Designing a minibinder against 5-hydroxyisourate hydrolase

The target was 5-hydroxyisourate hydrolase from Actinomycetes, an enzyme of uric acid breakdown.

Target sequence: MPHLTTHVLDAGSGRPAAGVGVTLRTAAGEVLATGETDADGRTGLGPDVLPRGDLELRFDTGAYHRASGTPTFHPYVVVAFSVTGTGHLHVPLLLSPFAYSTYRGS

Starting binder, 84 residues: GDEDEDEEEDEEEERELRQFLRQFKAEIRDLIREARREKDPKKKRKGRRRAIRIIRLVWKDMAENYNLPEDVARLFERLLREVQ

Co-folded model of the target and the binder:
Amino acid sequence: MPHLTTHVLDAGSGRPAAGVGVTLRTAAGEVLATGETDADGRTGLGPDVLPRGDLELRFDTGAYHRASGTPTFHPYVVVAFSVTGTGHLHVPLLLSPFAYSTYRGS
Amino acid sequence: GDEDEDEEEDEEEERELRQFLRQFKAEIRDLIREARREKDPKKKRKGRRRAIRIIRLVWKDMAENYNLPEDVARLFERLLREVQ
């Protein structure tokens, strides 16, 4: 299992968001990995061990919405998070054209 | 980390989850109200089905990736009943 997974959930349609470009980078801007969500809206990213510190996950949500002709306020979404250990991290995105949210559990 | 740090992180994660769920619950109830106000029966059904799909998507993602307390599972069940 990759150290980082994400799941993009399209609240506008109530379906997983497939084909969303995702970029993992350090706070300094170094790109660690790129990927694209699959048919279930999922992807796993990055090296087996992530560097400790603050990372950013960028979701190319503008391109996603443009592909379906959906107007949106958000040209992309960035979720920042801290890596403090070596356990698996899940960073989901609940996406609509004019709002987004993320959540974390144990 | 040591046990004290792990416990503090678990408590913060629990608070963050509960905060998200309060906002999520409010958003779903707004969708239910919108569907109830809709006069076109086809659009009303579409709105209800969308709310159901969102509830199930978020519940599935949480259940697959987190350890959910029983009351969170009951919250999702209640939201599904409210959409009906």

The site combined strands and loops. The binder's first helix lay against target Leu94, Tyr103 and Arg104, while its second ran from the target's Ala11 to Pro16 stretch toward His7, Arg42 and His90. All structures and binding effects described here were inferred by computation, not observed in experiments. Every mutation was made in the binder, and each mutant was compared with the baseline, the best design up to that point.

1. Asp61 to Val was predicted to impair binding. From the second helix, the aspartate had hydrogen-bonded to target His7, His90 and Tyr103. Valine's side chain cannot form such bonds, and the mutant had no reliable docked position, suggesting that this cluster needed a polar partner.

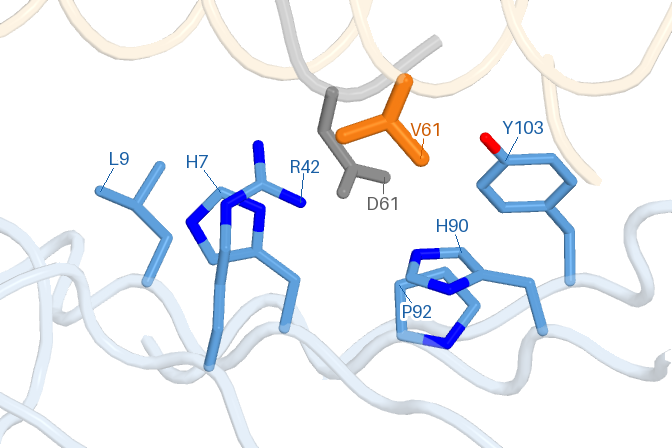
Asp61 to Val near target His7, His90 and Tyr103, with the old side chain gray, the new one orange and target residues blue. Only one of the repeated predictions is pictured each time, with dashes for its possible hydrogen bonds; the text counts only contacts that most of the models share.

2. Gly1 to Ser, Asp2 to Asn and Glu16 to Ser together were predicted to boost binding greatly. Positions 1 and 2 made no lasting contact before or after. In the first helix, Glu16 had only grazed target Arg104, whereas serine packed against it and hydrogen-bonded to its backbone. Binder Glu13 also gained a hydrogen bond to target Ser106. Ser16 was the likeliest contributor, though it was not tested alone. All three mutations entered the baseline.

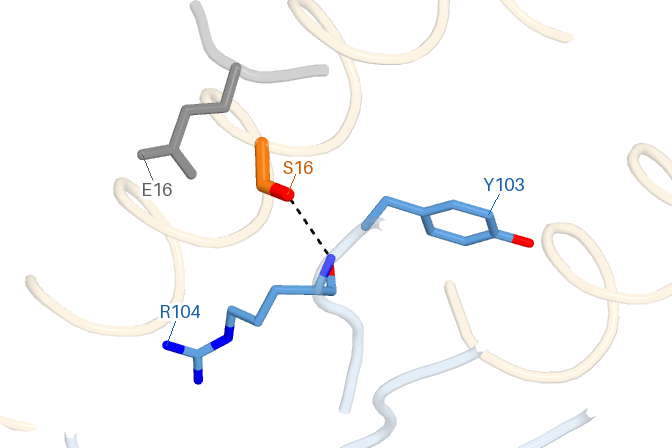
Glu16 to Ser beside target Tyr103 and Arg104.

3. With Glu9 to Lys and Phe20 to Arg, the mutant was expected to be a much weaker binder. Glu9 had hydrogen-bonded to the backbone of target Gly85, and Phe20 had rested on target Leu94, Ser101 and Tyr103. No dependable complex emerged. Putting a charge on that largely hydrophobic patch was plausibly costly, but the charge reversal at position 9 could also have mattered.

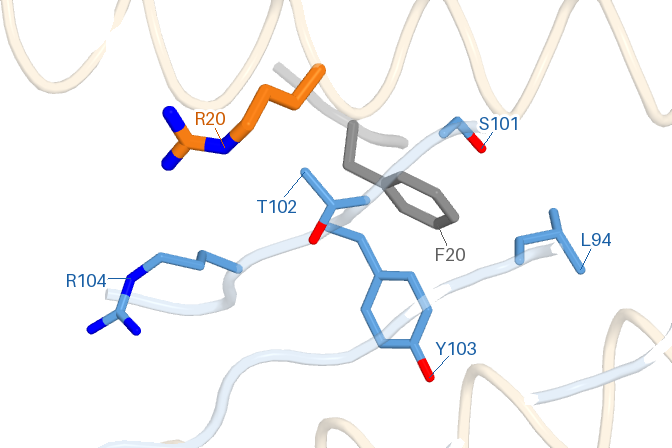
Phe20 to Arg with target Leu94, Ser101 and Tyr103.

4. Pairing Asp61 to Thr with Glu64 to Met was predicted to diminish binding sharply. The pair removed two carboxylates from the second helix, one bonded to the target's histidines and Tyr103, the other salt-bridged to target Arg42. The mutant could not be placed with confidence. Threonine's hydroxyl was perhaps a poor substitute for aspartate, and methionine cannot form a salt bridge.

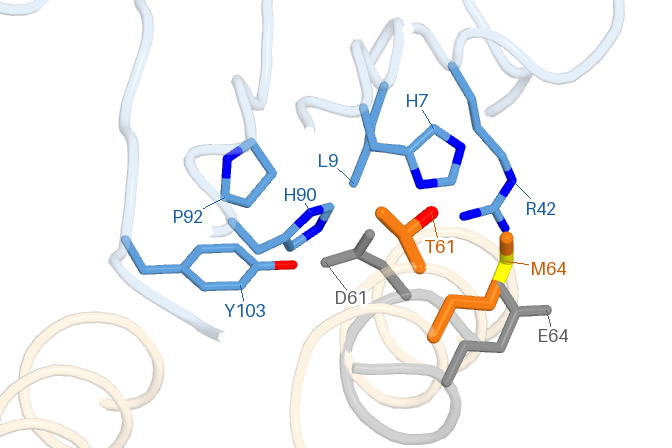
Asp61 to Thr and Glu64 to Met, overlaid on the baseline pose, near target His7, Arg42, His90 and Tyr103.

5. Leu57 to Ala and Val58 to Ile were predicted to impair binding severely. Leu57 had covered target Leu9, Arg15 and Pro16, but alanine reached only Leu9. Ile58 packed more closely on target Leu9 and Tyr103 than valine had. Binder Asp61 gained a salt bridge to target Arg42 but lost its bond to His7, and the binder's Glu13 bond to target Ser106 disappeared. Added bulk at one position apparently did not replace bulk lost next door.

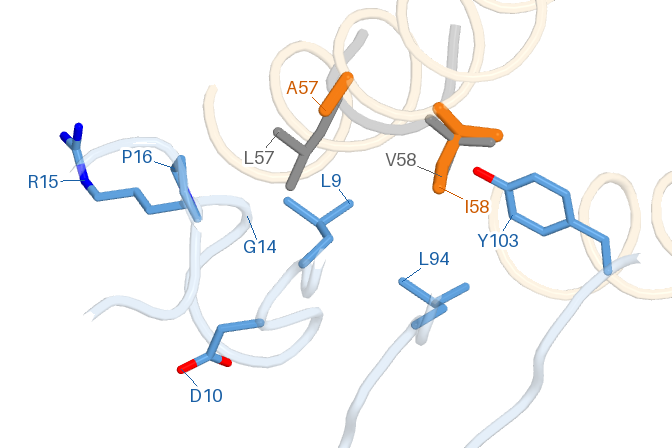
Leu57 to Ala and Val58 to Ile among target Leu9, Arg15, Pro16 and Tyr103.

6. A far weaker binder was expected from Arg50 to Tyr, Leu57 to Ile and Asp61 to Ser. These disturbed three contact points along the second helix: Arg50's hydrogen bonds to the backbone of target Ala11 and Gly12, Leu57's packing, and Asp61's polar network. The modelled placement was unreliable, and no single mutation could be blamed.

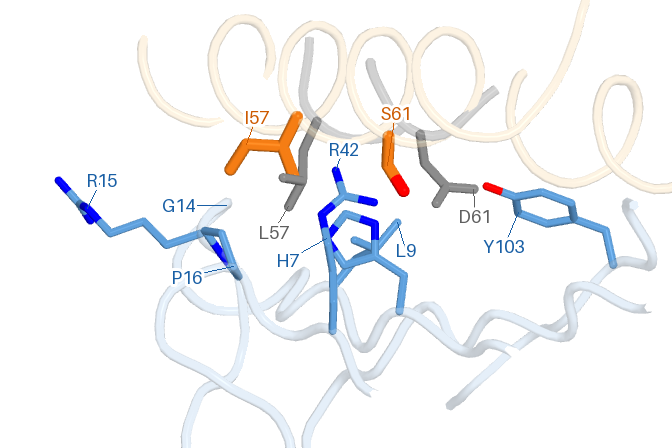
Asp61 to Ser and Leu57 to Ile, overlaid on the baseline pose, with target His7, Leu9, Pro16 and Tyr103.

7. Glu12 to Trp with Arg53 to Gln was predicted to diminish binding substantially. Tryptophan exchanged a salt bridge with target Arg104 for packing on target Thr84. Arg53 had hydrogen-bonded to the backbone of target Ser13 and lain along Gly14 and Arg15; glutamine kept only the Gly14 contact. Removing a positive charge near target Arg15 evidently did not offset these losses.

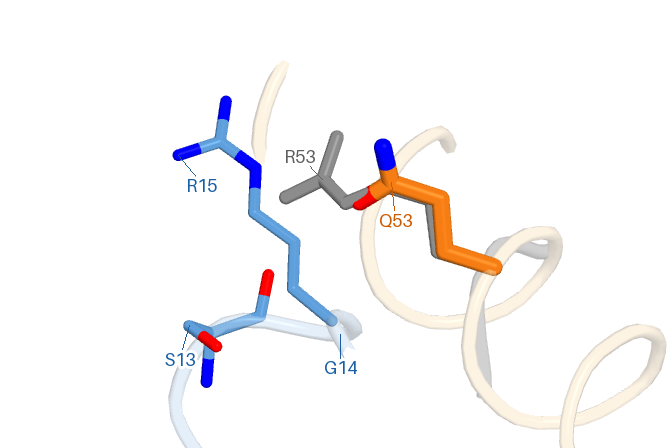
Arg53 to Gln beside target Ser13, Gly14 and Arg15.

8. The mutant carrying Glu5 to Leu, Glu9 to Tyr and Arg53 to Met was expected to be a much weaker binder. Methionine preserved the packing on target Gly14 and Arg15 but not the bond to Ser13. Leu5 lost a faint contact with target Arg52, and Tyr9 lost the bond to target Gly85. Binder residues 12, 13 and 16 also shed contacts with target Arg104 and Ser106, suggesting that the first helix had loosened.

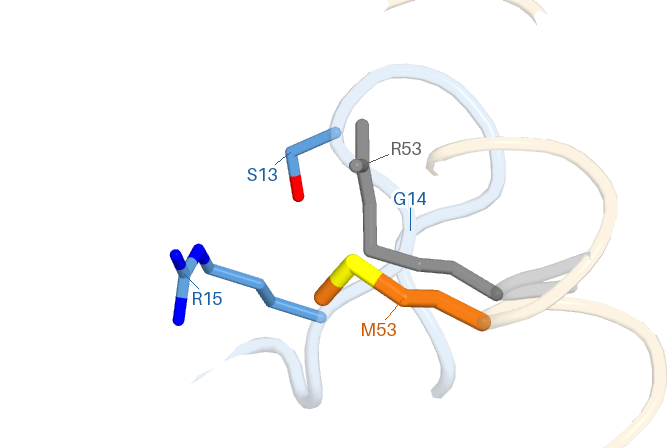
Arg53 to Met beside target Ser13, Gly14 and Arg15.

9. Ser16 to Gln was predicted to impair binding. Glutamine kept neither serine's hydrogen bond nor its packing with target Arg104, and binder Glu12 lost its salt bridge to that arginine, although binder Val58 gained packing on target Tyr103. A short side chain probably let the helix approach the target's backbone more closely.

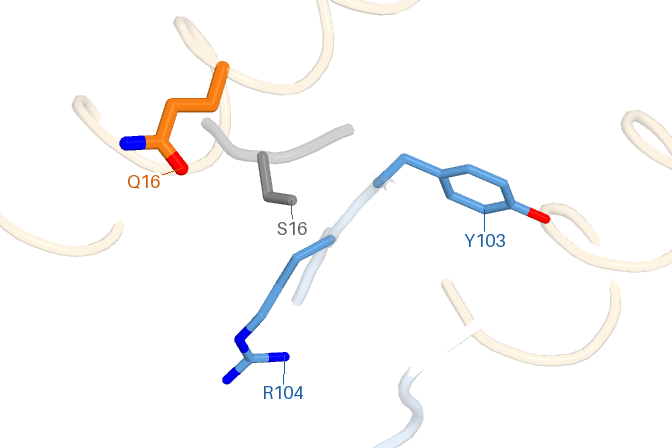
Ser16 to Gln near target Tyr103 and Arg104.

10. Glu13 to Val was predicted to improve binding. Glutamate had touched target Gly105 and hydrogen-bonded to Ser106. Valine gave up that bond but packed on both Arg104 and Gly105, while binder Glu9 gained a bond to the backbone of target Gly87. Compact nonpolar packing seemed to suit this spot better than an exposed hydrogen bond. Val13 was carried forward.

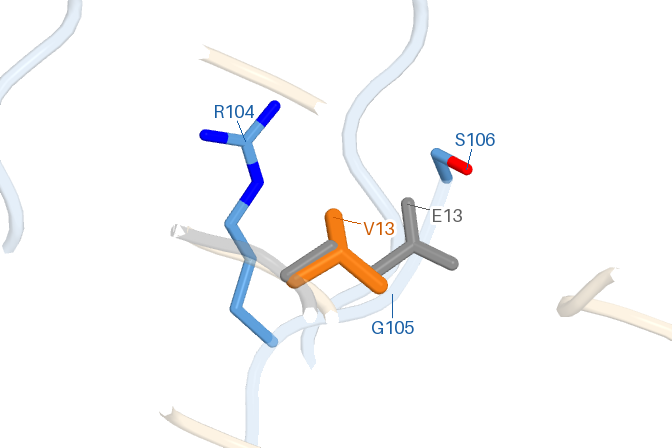
Glu13 to Val against target Arg104, Gly105 and Ser106.

11. Ile54 to Leu was expected to give a stronger binder. In the second helix, isoleucine had packed on target Ala11, whereas leucine reached Gly14 as well. The two side chains are isomers, so the gain probably came from shape, with leucine's more distant branch fitting these small residues better. Leu54 joined the baseline.

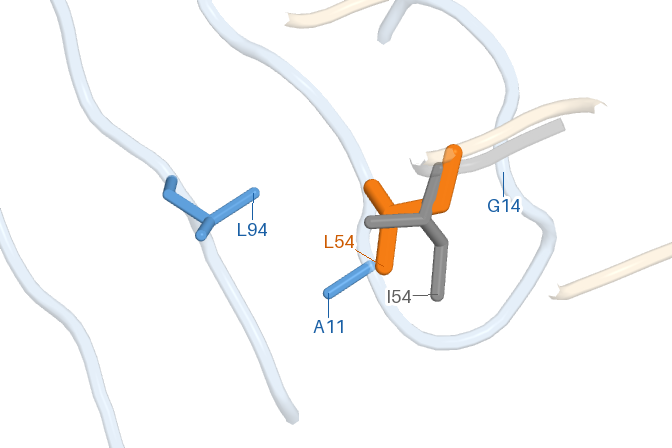
Ile54 to Leu with target Ala11, Gly14 and Leu94.

12. Together, Arg53 to Thr and Glu64 to Tyr were predicted to diminish binding markedly. Threonine bonded to the backbone of target Gly14 instead of Ser13 and no longer touched Arg15. Tyrosine packed on target Arg42 in place of the salt bridge. Binder Lys60 gained a salt bridge to target Asp40, but binder Leu54 and Asp61 lost packing on target Gly14 and His90, respectively. The new contacts apparently counted for less than the old.

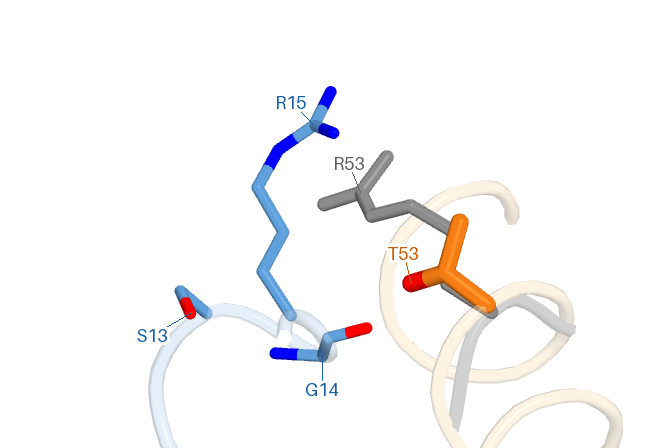
Arg53 to Thr beside target Ser13, Gly14 and Arg15.

13. Ser16 to Trp was predicted to impair binding heavily. The ring still touched target Arg104, but the backbone hydrogen bond was gone. Binder Glu9, Glu12 and Val13 also lost contacts with target Gly87, Arg104 and Gly105, respectively. As with glutamine, a larger side chain seemed to unseat its neighbours along the helix.

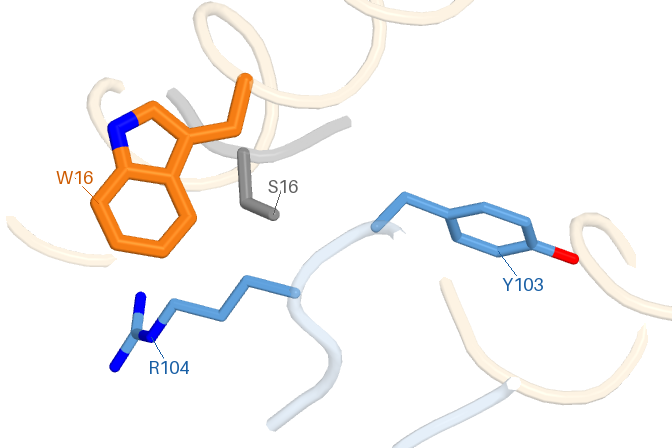
Ser16 to Trp near target Tyr103 and Arg104.

14. Glu5 to Leu was predicted to leave binding essentially unchanged. In this baseline, Glu5 had formed a salt bridge with target Arg52, while leucine made no lasting contact. That bridge, at the edge of the interface, probably contributed little. Glu5 stayed.

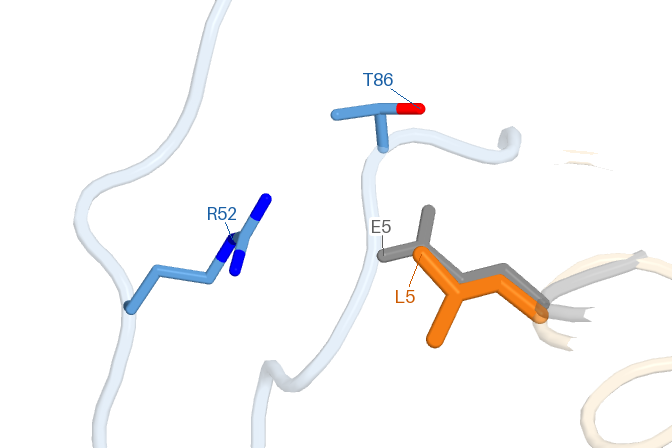
Glu5 to Leu near target Arg52 and Thr86.

15. Leu17 to Ile combined with Asn65 to Ser was predicted to boost binding. Leu17 had made no steady contact, but isoleucine packed on target Tyr103. Ser65 lost asparagine's hydrogen bond to target His90 while keeping the packing there and a backbone-to-backbone bond with target Ser106. The added contact with the tyrosine was a plausible explanation, though neither mutation was isolated. Both were adopted.

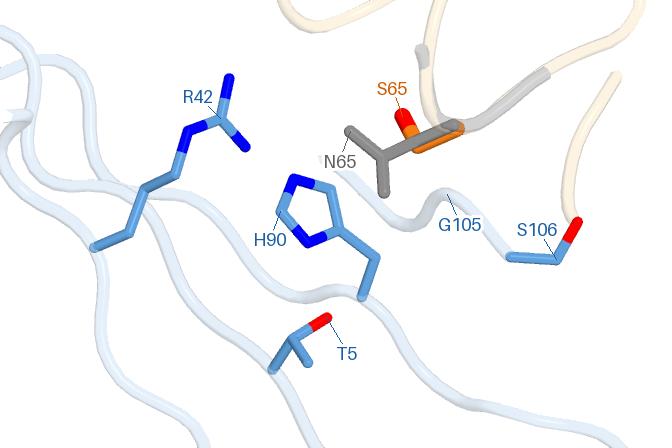
Asn65 to Ser with target His90, Gly105 and Ser106.

16. Leu31 to Gln, Met62 to Val and Ala73 to Arg yielded a mutant expected to bind about as well as the baseline. Gln31 just brushed target Ala11, and position 73 stayed off the interface. Val62 kept methionine's packing on target Tyr103 and added a hydrogen bond through its own backbone. Binder Ser65 gained contacts, while binder Arg50 and Glu9 lost bonds to the target's backbone. Gains and losses may have cancelled, and the baseline stood.

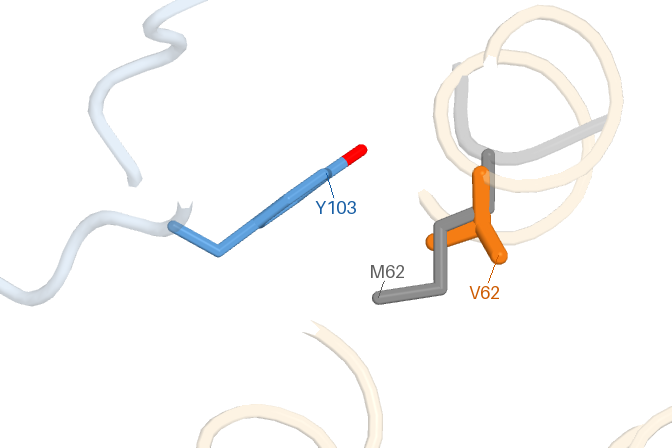
Met62 to Val against target Tyr103.

17. Glu5 to Leu, tried on the updated baseline, was again predicted to make little difference to binding. Faint contacts with target Arg52 and Thr86 gave way to an equally faint one with Thr84, and binder Glu9 gained a salt bridge to target Arg104. Position 5 still appeared peripheral, and the mutation was not kept.

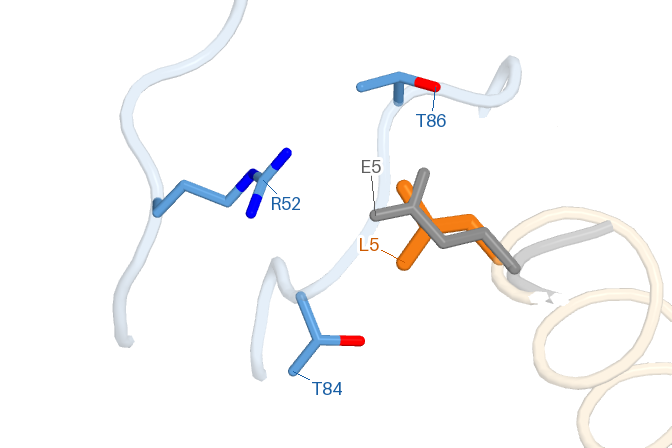
Glu5 to Leu near target Arg52, Thr84 and Thr86.

18. Ser16 to Glu, Val58 to Lys and Lys60 to Tyr were expected to produce a far weaker binder, and no credible docking was found. Lys60 had sat near the like charge of target Arg42, so replacing it could have eased repulsion. However, the mutant also gave up serine's bond to target Arg104 and put a charge where Val58 had lightly touched target Leu9, Leu94 and Tyr103. Either could have outweighed any relief.

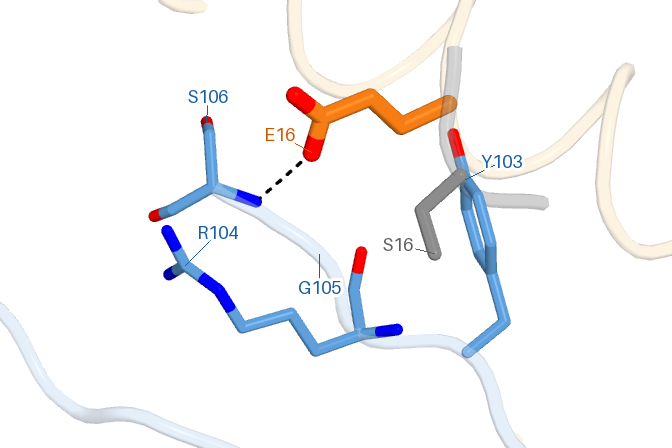
Ser16 to Glu near target Tyr103, Arg104 and Gly105.

19. Val13 to Ile was predicted to have no appreciable effect on binding. Both side chains packed on target Arg104 and Gly105, so the extra carbon apparently found nothing more to cover. Val13 was retained.

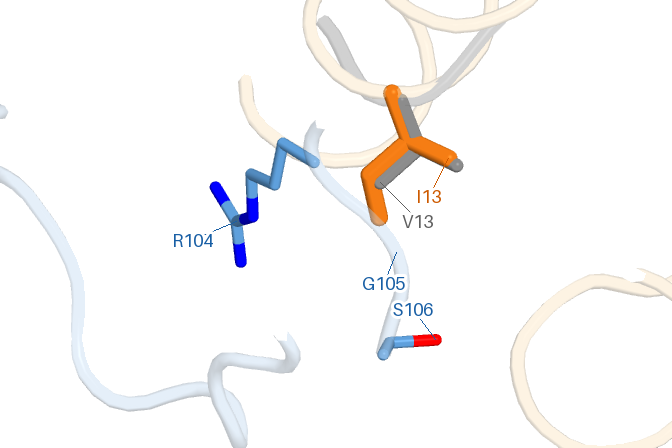
Val13 to Ile against target Arg104, Gly105 and Ser106.

The best design overall was mutant 15, which had a confidently modelled interface and was expected to be a much stronger binder than the start. It carried Gly1 to Ser, Asp2 to Asn, Glu13 to Val, Glu16 to Ser, Leu17 to Ile, Ile54 to Leu and Asn65 to Ser.

Final binder: SNEDEDEEEDEEVERSIRQFLRQFKAEIRDLIREARREKDPKKKRKGRRRAIRLIRLVWKDMAESYNLPEDVARLFERLLREVQ

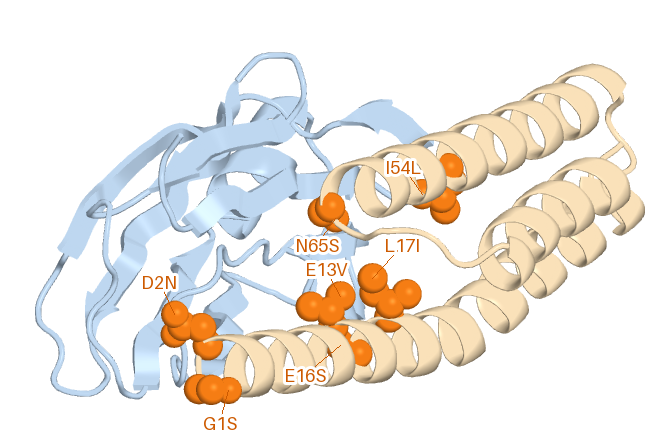
The final complex, with the target pale blue, the binder pale orange and side chains that differ from the start as orange spheres.

On the first helix, the predictions favored a small hydrogen-bonding serine at 16 and a branched nonpolar residue at 13, both against target Arg104, with binder Glu12 pairing with its charge. Hydrophobic side chains at 17, 20 and 24 covered target Tyr103 and Leu94. On the second helix, they favored leucine at 54 over target Ala11 and Gly14, and aspartate at 61 for target His7, His90 and Tyr103. Binder Arg53, Leu57 and Glu64 also appeared worth keeping, although they were only changed alongside other residues.

The predictions argued against larger side chains at 16, a nonpolar replacement at 61 and, less directly, charges at 20 or 58. Overall, they favored modest changes of size and shape that tightened packing while preserving the central hydrogen bonds.